# Designing a minibinder against a DUF4298 protein

The target is a DUF4298 domain-containing protein from Bacteroidota, possibly one domain of a longer chain. The site is largely helical, mixing hydrophobic and charged side chains. Every structure and binding outcome here is a computer prediction, not a measurement.

Target sequence: MSKEKEILEIERIKESLEYHFDKYKEYKSDAKNASRKKDRDRASDNMVTHAKFIENELYNPLVNSTISNGGQFQFESFWRYVESDLPDYLSKIEALLDQQKSEEEEKKD

Starting binder, 72 residues: MSRKEKLEKIKDKLEEAAEKAAKNGAKEKLLLILFRAMELENVDPEAGKSVKKYGKKLVKKYFPKEEDIIFS

Computed backbone of the complex, before any changes:
């Protein structure tokens, strides 16, 4: 895969993760705060849906099928890393992409 | 294949992917691989730490200018 195609794929992954993490947080808040149980349950389902998209983007299926022997417990343990660390990783990816764009612009003659 | 053997294979594949990303200059992909090592570390701490240690070695070798960003 060319370096240019790889950068585009990383940008797609970063944007997908940002979108789904924002939605995850929105629905997590709704799942806690909605006045009706029906609305809280729907928000919880939507929250889980977006969490699964995040998992798919971050995730090697071989690793998940092997590690998830405990199911819910393994998901919660990994999810703590996502909630605490994903924003920092995305910020670092953005910084590296910005550095690379600046270097390409400096090569103009 | 046993669970232990599958986890060892996953460690090897992550280290191989990290090395390939580093050799191809794909520092952003290397970061994503190191984030994925946290998932492995959660269930097999030694294997996950091995991937992270190898990833740090690769960063120092191939991306020394970016080390501060990656490990900030």
């Amino acid at each position: 895969m060319s370096k240019e195609k790889e950068i585009l794929e990383i940008e797609r992954i970063k944007e997908s993760l940002e979108y789904h993490f924002d939605k995850y947080k929105e629905y997590k808040s709704d799942a806690k705060n909605a006045s009706r149980k029906k609305d809280r349950d729907r928000a919880s389902d939507n929250m889980v849906t977006h969490a699964k998209f995040i998992e798919n983007e971050l995730y090697n299926p071989l690793v998940n099928s092997t590690i998830s022997n405990g199911g819910q417990f393994q998901f919660e343990s990994f999810w703590r890393y996502v909630e605490s660390d994903l924003p920092d990783y995305l910020s670092k990816i953005e910084a590296l992409l910005d550095q690379q764009k600046s270097e390409e612009e400096e090569k103009k003659d | 294949m046993s669970r232990k053997e599958k986890l060892e294979k996953i460690k090897d594949k992550l280290e191989e992917a990290a090395e390939k990303a580093a050799k191809n200059g794909a520092k952003e992909k290397l970061l994503l691989i190191l984030f994925r090592a946290m998932e492995l570390e959660n269930v097999d701490p030694e294997a996950g730490k091995s991937v992270k240690k190898y990833g740090k070695k690769l960063v120092k070798k191939y991306f020394p200018k970016e080390e501060d960003i990656i490990f900030s």

All substitutions are in the binder. Each candidate is built from, and compared with, the parent sequence, meaning the best design so far.

## Lys29Gln, Phe35Ile

What happens to affinity with glutamine in place of Lys29 and isoleucine in place of Phe35?

Result: Predicted affinity falls, and no reliable pose emerges. In the parent's second helix, Lys29 only grazes the target, while Phe35 rests against the target's Leu58, Val82, Asp85, Leu86 and Tyr89. Disturbing that patch may matter, but neither substitution is tested alone.

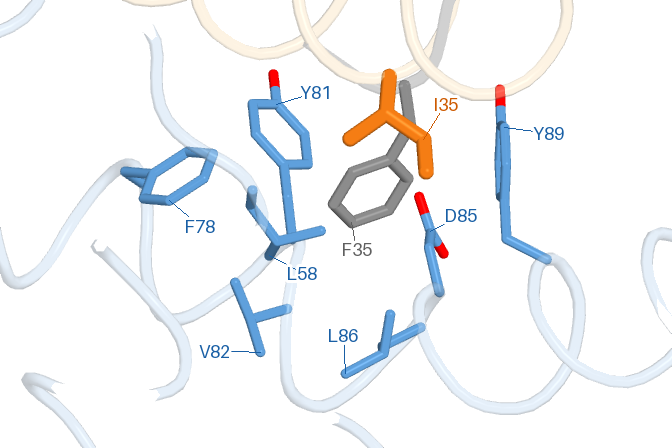
Phe35Ile on the parent's pose near target Leu58, Leu86 and Tyr89, with the old side chain gray, the new orange and target residues blue. These views use one predicted model apiece and draw its polar contacts as dashes; the discussion ignores those that don't recur across predictions.

## Lys6Ala, Lys29Asn, Glu66Phe

Should we expect a boost from alanine in place of Lys6, asparagine in place of Lys29 and phenylalanine in place of Glu66?

Result: No, expect a decline, with an uncertain pose. The lysines make little contact. Glu66, in the fourth helix, touches the target's Leu96 and sits near its like-charged Glu103. Removing that repulsion sounds helpful, so the contacts leave the decline unexplained.

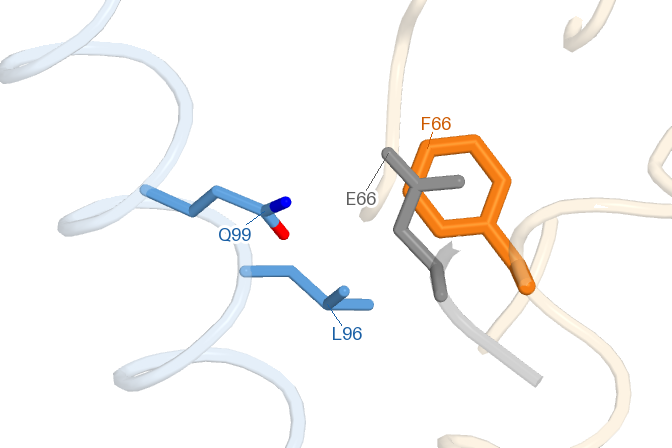
Glu66Phe on the parent's pose, beside target Leu96 and Gln99.

## Phe35Ser, Val43Tyr, Glu66Asp

Would a candidate with serine in place of Phe35, tyrosine in place of Val43 and aspartate in place of Glu66 bind less well?

Result: Yes, it is predicted to, and its placement is unclear. Small, polar serine probably cannot cover Phe35's hydrophobic patch, and aspartate keeps the negative charge. Val43 has no stable contact to lose.

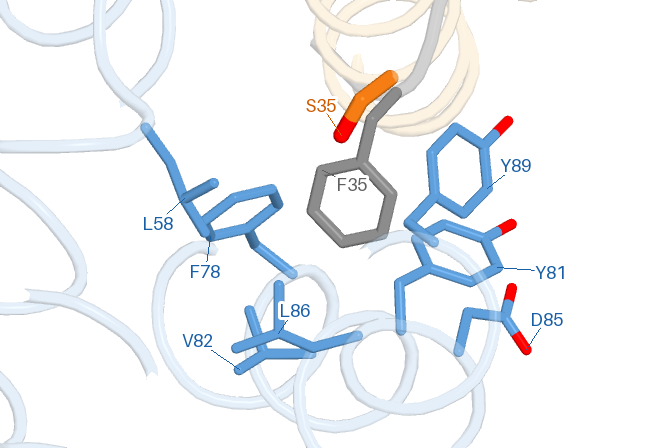
Phe35Ser on the parent's pose, near target Leu58, Leu86 and Tyr89.

## Lys13Glu, Phe35Tyr, Glu66Tyr

With glutamate in place of Lys13 and tyrosine in place of both Phe35 and Glu66, does binding go down?

Result: No, predicted binding goes up sharply, and this becomes the parent sequence. The binder repositions. Glu13, in the first helix, hydrogen-bonds to the target's Thr66, whereas lysine only brushed Leu62. Tyr35 stays against the target's Asp85 and Tyr89, adding hydrogen bonds to Asp88 and the Tyr89 backbone. Tyr66 lies on the target's Leu96 and Gln99 and hydrogen-bonds to Glu103. Trading repulsion for a hydrogen bond plausibly helps, though credit cannot be divided.

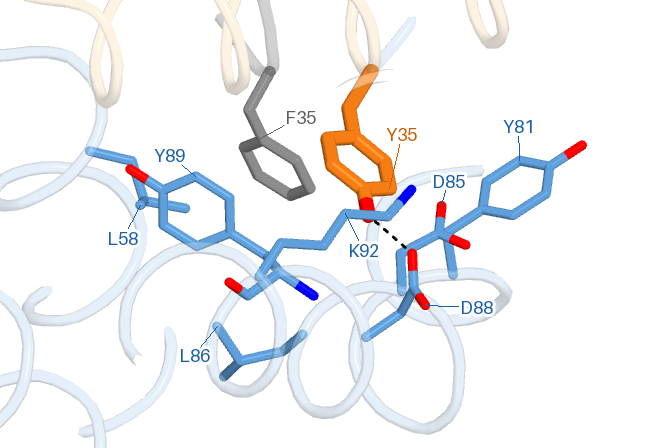
Phe35Tyr beside target Asp85, Asp88 and Tyr89.

## Glu39Pro, Tyr54Ile

How does affinity respond to proline in place of Glu39 and isoleucine in place of Tyr54?

Result: Predicted affinity rises, and both substitutions carry forward. Glu39, in the second helix, touched the target's Tyr81 but lay near its negative Asp85. In a shifted pose, uncharged Pro39 meets the target's Tyr59, and the binder's Glu28 and Leu31 reach target Ile93. Charge relief may contribute. Position 54, in the third helix, makes no lasting contact either way.

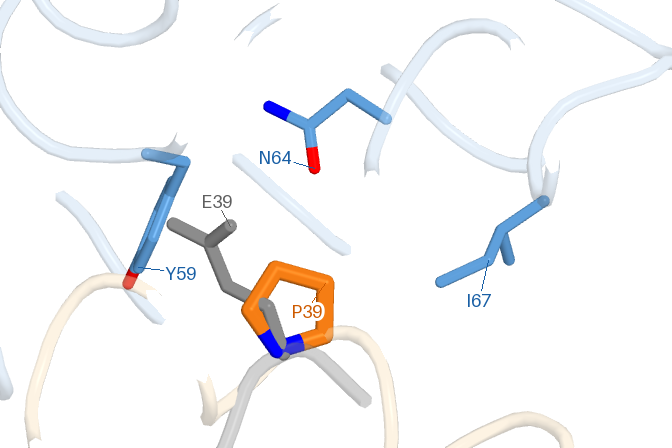
Glu39Pro near target Tyr59, with the parent laid onto the new pose.

## Arg36Ile, Ile70Ala

Is a boost likely from isoleucine in place of Arg36 and alanine in place of Ile70?

Result: No, expect a steep decline, without a dependable pose. Arg36 lies against the target's Leu58 and Tyr59 and hydrogen-bonds to the backbone of Glu57 and Leu58, which an isoleucine side chain cannot do. Ile70 bonds through its backbone to the target's Lys92. Either substitution could be responsible.

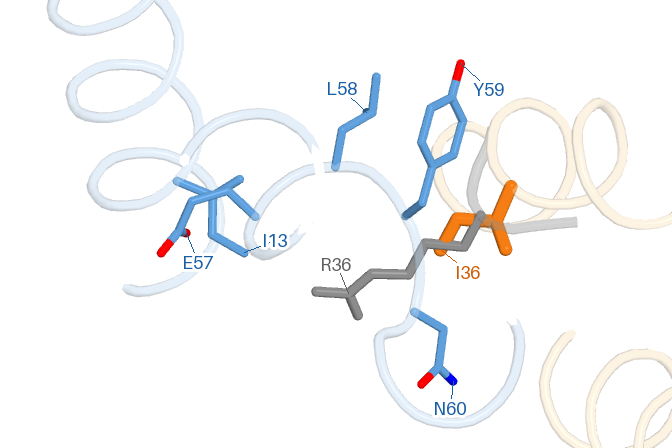
Arg36Ile on the parent's pose, near target Glu57, Leu58 and Tyr59.

## Glu13Lys, Met38Leu, Phe71Leu

Would lysine in place of Glu13 and leucine in place of both Met38 and Phe71 weaken binding?

Result: No, predicted binding is about the same, and the parent sequence stays. Position 13 now has no stable contact with either charge, Leu38 touches the target's Asp85 as methionine did, and Phe71, in a loop, only skimmed the target's Lys92. These positions seem tolerant.

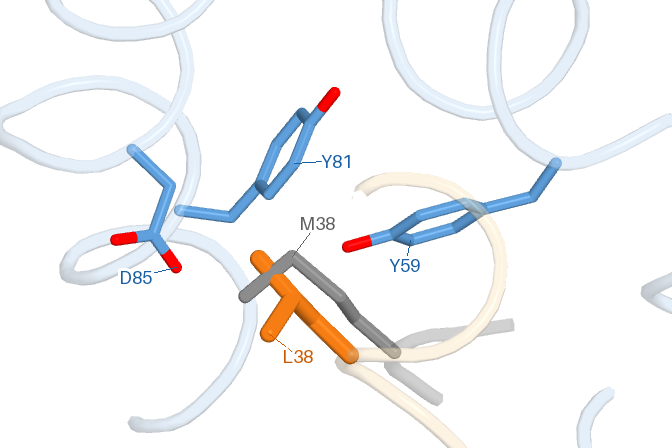
Met38Leu beside target Tyr59, Tyr81 and Asp85.

## Ile10Trp, Gly25Glu, Lys27Arg

After putting tryptophan in place of Ile10, glutamate in place of Gly25 and arginine in place of Lys27, does binding drop?

Result: Yes, predicted binding drops sharply, and no pose is convincing. The binder's Ile10 fits against the target's Val63 and Thr66, where tryptophan may be too bulky. Losing Gly25 could strain its loop, and arginine could disturb Lys27's hydrogen bond to the target's Gln100.

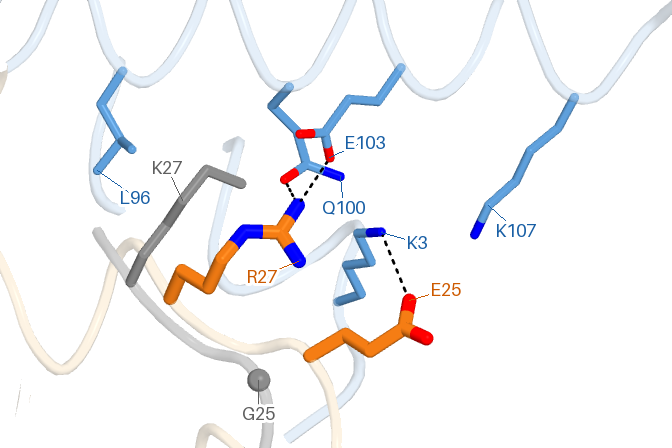
Lys27Arg and Gly25Glu near target Lys3, Leu96, Gln100 and Glu103.

## Ile70Arg

What does arginine in place of Ile70 do to affinity?

Result: Predicted affinity falls steeply, leaving the pose unresolved. Arginine could in principle keep the backbone hydrogen bond to the target's Lys92, so the side chain is implicated. A long, charged group may suit neither the surface around the target's Leu96 nor the binder's own fold.

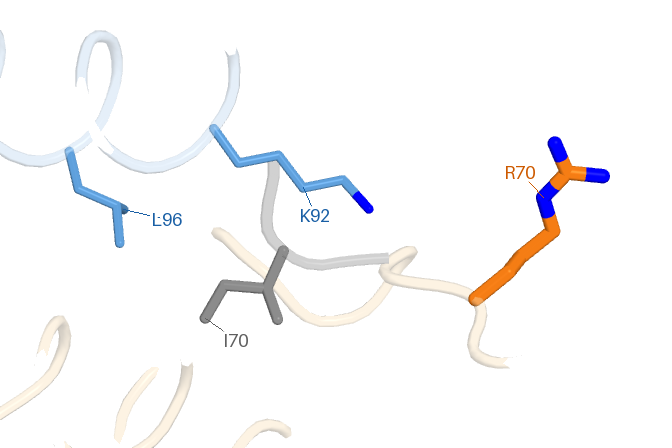
Ile70Arg on the parent's pose, beside target Lys92 and Leu96.

## Arg36Ala

Should we expect alanine in place of Arg36 to boost binding?

Result: No, expect a large decline. Alanine still touches the target's Tyr59 but loses the hydrogen bonds to the Glu57 and Leu58 backbone. The binder shifts, and its Glu28 leaves target Ile7 and Ile93. Arginine's reach and polar tip appear to anchor the second helix.

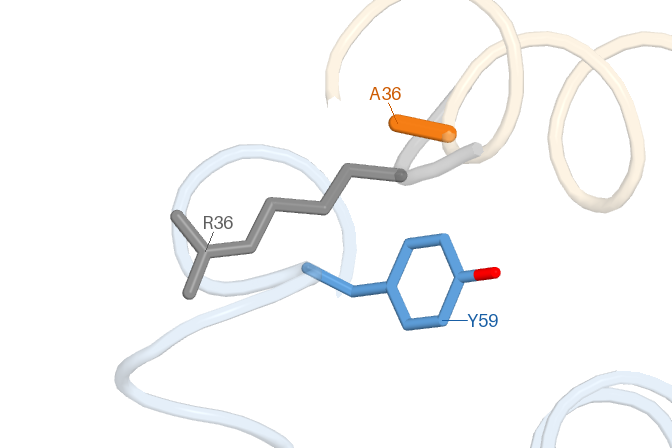
Arg36Ala beside target Tyr59, with the parent laid onto the new pose.

## Pro39Ile

Would the candidate with isoleucine in place of Pro39 bind less well?

Result: Yes, much less well, by prediction. Isoleucine trades the target's Tyr59 for Leu58 and Phe78, and the binder's Tyr35 loses its hydrogen bond to target Asp88. New hydrophobic contacts evidently do not compensate; proline's compact ring may seat the helix better.

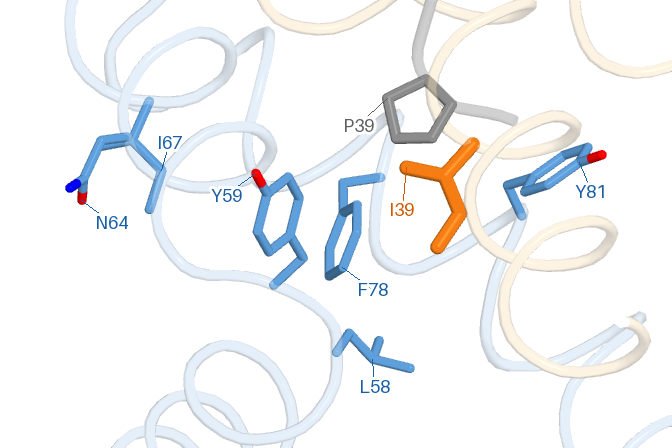
Pro39Ile among target Leu58, Tyr59 and Phe78.

## Tyr35Ile

With isoleucine in place of Tyr35, does binding go down?

Result: No, predicted binding goes up, giving a new parent sequence. Tyrosine's hydrogen bonds to the target's Asp88 and Lys92 disappear. In a shifted pose, Ile35 nestles among the target's Ile10, Tyr89, Ile93 and Leu96, a hydrophobic cluster that likely suits it, and bonds through its backbone to Tyr89. The binder's Lys27 gains a salt bridge to target Glu103. Isoleucine here accompanied a decline in the first candidate, so the surrounding sequence seems to matter.

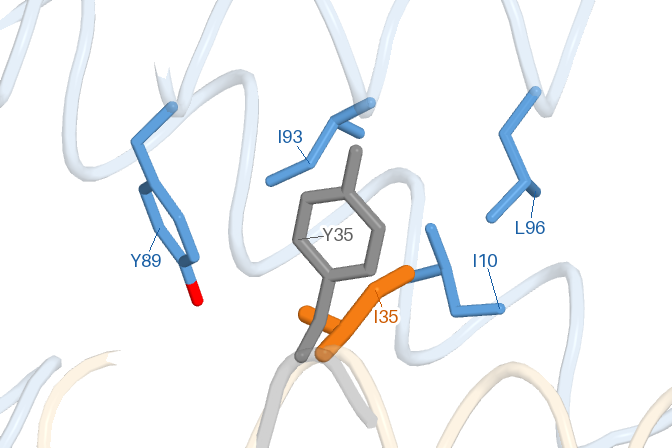
Tyr35Ile among target Ile10, Tyr89, Ile93 and Leu96, with the parent laid onto the new pose.

## Ile10Tyr, Ile69Gln, Ile70Met

What happens to affinity with tyrosine in place of Ile10, glutamine in place of Ile69 and methionine in place of Ile70?

Result: Predicted affinity falls heavily, with no trustworthy pose. The binder's Ile10 contacts target Leu62 and Val63, Ile69 covers target Ala95, Leu96 and Gln99, and Ile70 shares Leu96. Changing their size and polarity together probably spoils the fit.

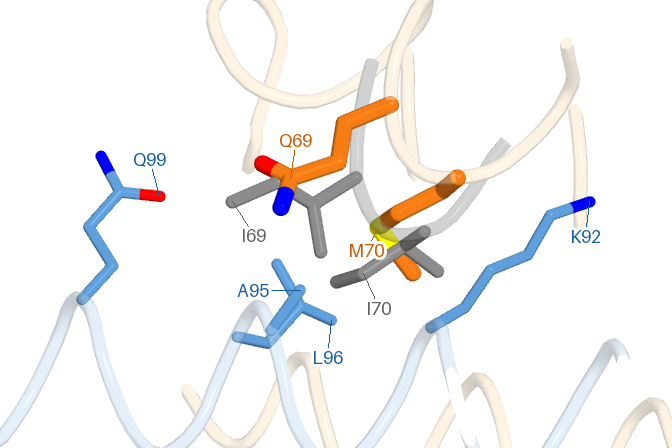
Ile69Gln and Ile70Met near target Ala95, Leu96 and Gln99.

## Ile35Leu, Arg36Gln, Leu40Tyr

Can we expect a boost from leucine in place of Ile35, glutamine in place of Arg36 and tyrosine in place of Leu40?

Result: No, expect a large decline. Leu35 keeps the target's Tyr89 and Ile93 but misses its Ile10 and Leu96. Arg36 now forms a salt bridge with target Glu9, which neutral glutamine gives up, touching target Ile13 instead. Tyr40 reaches target Tyr59, whereas leucine only brushed Leu62, but this apparently cannot offset the losses.

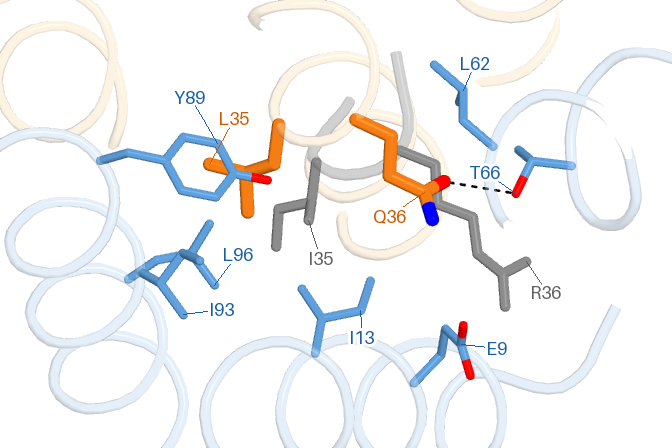
Ile35Leu and Arg36Gln near target Glu9, Ile13, Tyr89 and Ile93.

## Ile10Trp, Pro39Val, Ile69Ala

Would tryptophan in place of Ile10, valine in place of Pro39 and alanine in place of Ile69 weaken binding?

Result: Yes, greatly, in the prediction. The pose moves, and Trp10 meets the target's Tyr59 and Asn60 instead of Leu62 and Val63. Val39 keeps target Leu58 but loses Tyr59, while Ala69 abandons target Ala95, Leu96 and Gln99. The Lys27 salt bridge to target Glu103 also breaks. Any of these could contribute.

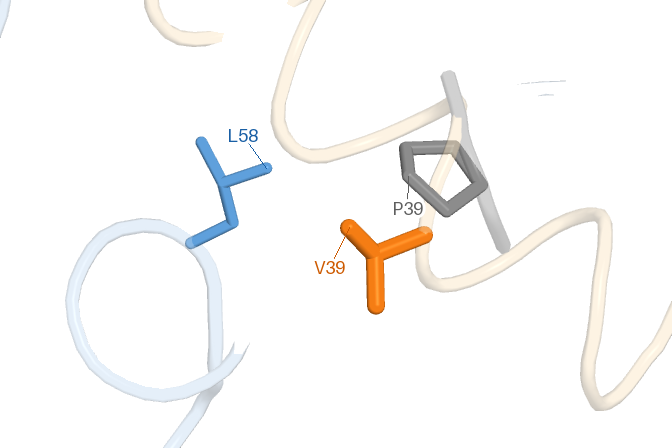
Pro39Val beside target Leu58, with the parent laid onto the new pose.

## Arg36Lys, Pro39Ile, Asn42Asp

With lysine in place of Arg36, isoleucine in place of Pro39 and aspartate in place of Asn42, does binding drop?

Result: Yes, predicted binding drops sharply, and the pose is in doubt. Lysine keeps the charge that pairs with the target's Glu9, but has a different shape. Isoleucine at 39 was already costly alone, and aspartate adds charge where Asn42 touches target Tyr81.

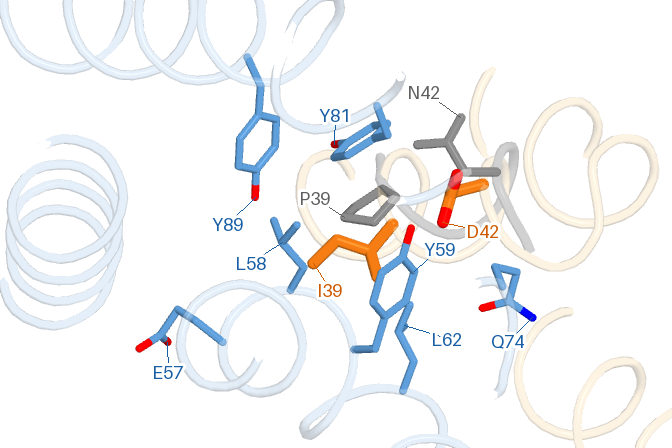
Pro39Ile and Asn42Asp on the parent's pose, near target Leu58, Tyr59 and Tyr81.

## Leu31Lys, Pro39Leu

How does affinity change with lysine in place of Leu31 and leucine in place of Pro39?

Result: Predicted affinity falls steeply, with no settled pose. Lysine brings charge to a hydrophobic contact with the target's Leu96, and leucine may fit target Leu58 and Tyr59 less neatly than proline.

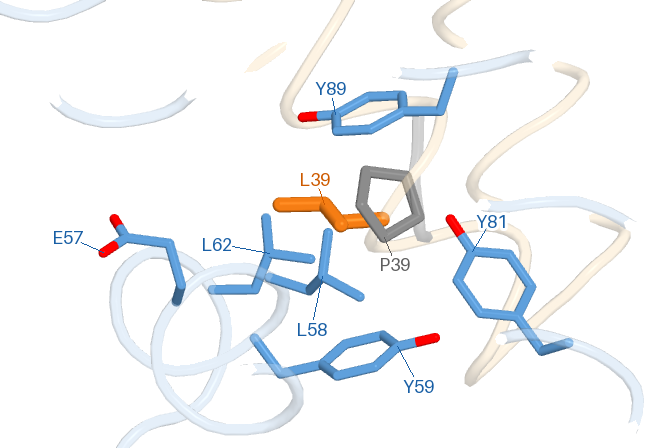
Pro39Leu on the parent's pose, near target Leu58 and Tyr59.

## Leu14Tyr, Val43Ile

Should tyrosine in place of Leu14 and isoleucine in place of Val43 boost binding?

Result: No, expect little change; the parent sequence stays. Tyr14 leans on the target's Leu62, which leucine only grazed, and Ile43 adds target Phe73 to valine's contact with Tyr59. Extra contact here brings no evident gain.

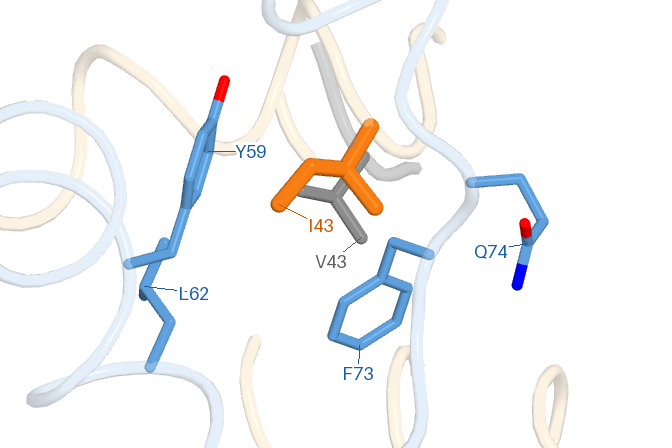
Val43Ile near target Tyr59 and Phe73.

## Ile70Glu

Would the candidate with glutamate in place of Ile70 bind less well?

Result: Yes, it is predicted to bind far less well, without a reliable pose. Ile70 rests on the target's Leu96. Since both charges fare badly here, losing isoleucine's hydrophobic shape is a likelier cause than charge sign.

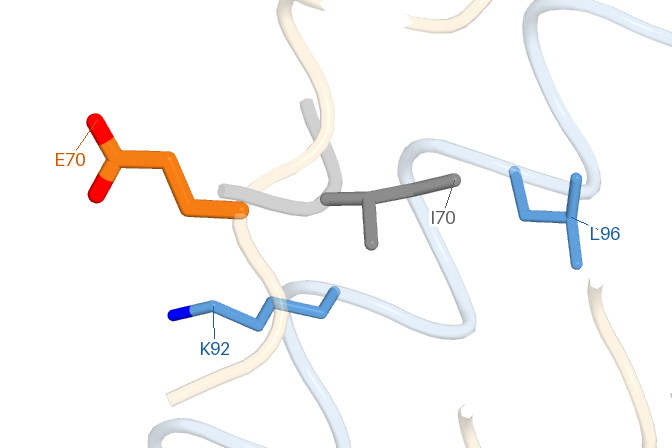
Ile70Glu on the parent's pose, beside target Lys92 and Leu96.

## What the target wants

The best design carries Glu13, Ile35, Pro39, Ile54 and Tyr66. It is predicted to bind far better than the start, with a confidently modelled interface.

Final sequence: MSRKEKLEKIKDELEEAAEKAAKNGAKEKLLLILIRAMPLENVDPEAGKSVKKIGKKLVKKYFPKYEDIIFS

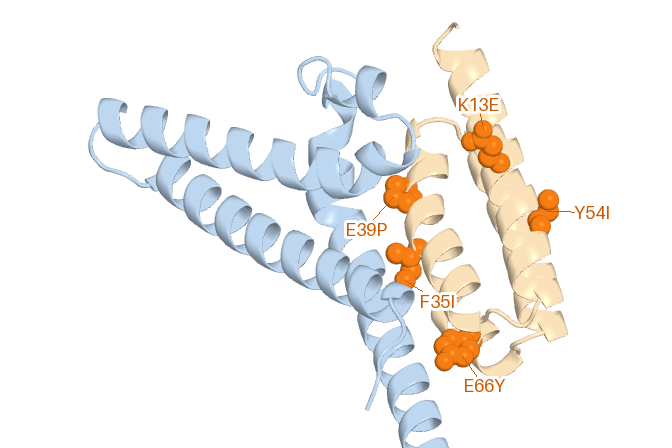
The final complex, target pale blue and binder pale orange, with side chains that differ from the start as orange spheres.

The predictions favor hydrophobic coverage of the target's Ile10, Tyr89, Ile93 and Leu96. The binder's Ile35 touches all four, while its Leu31, Tyr66, Ile69 and Ile70 gather on Leu96. Compact Pro39 suits the target's Leu58 and Tyr59, and the binder's Ile10 fits target Leu62 and Val63. Polar partners complete the interface: binder Arg36 with target Glu9, and binder Lys27 and Tyr66 with target Glu103.

Single substitutions argue against charge at binder position 70, alanine at 36 and isoleucine at 39. Combined substitutions caution, less firmly, against large aromatics at 10, smaller or polar residues at 69, charge at 31, and other replacements for Arg36 or Pro39. Positions 13, 14, 38, 43 and 71 appear to tolerate modest variation.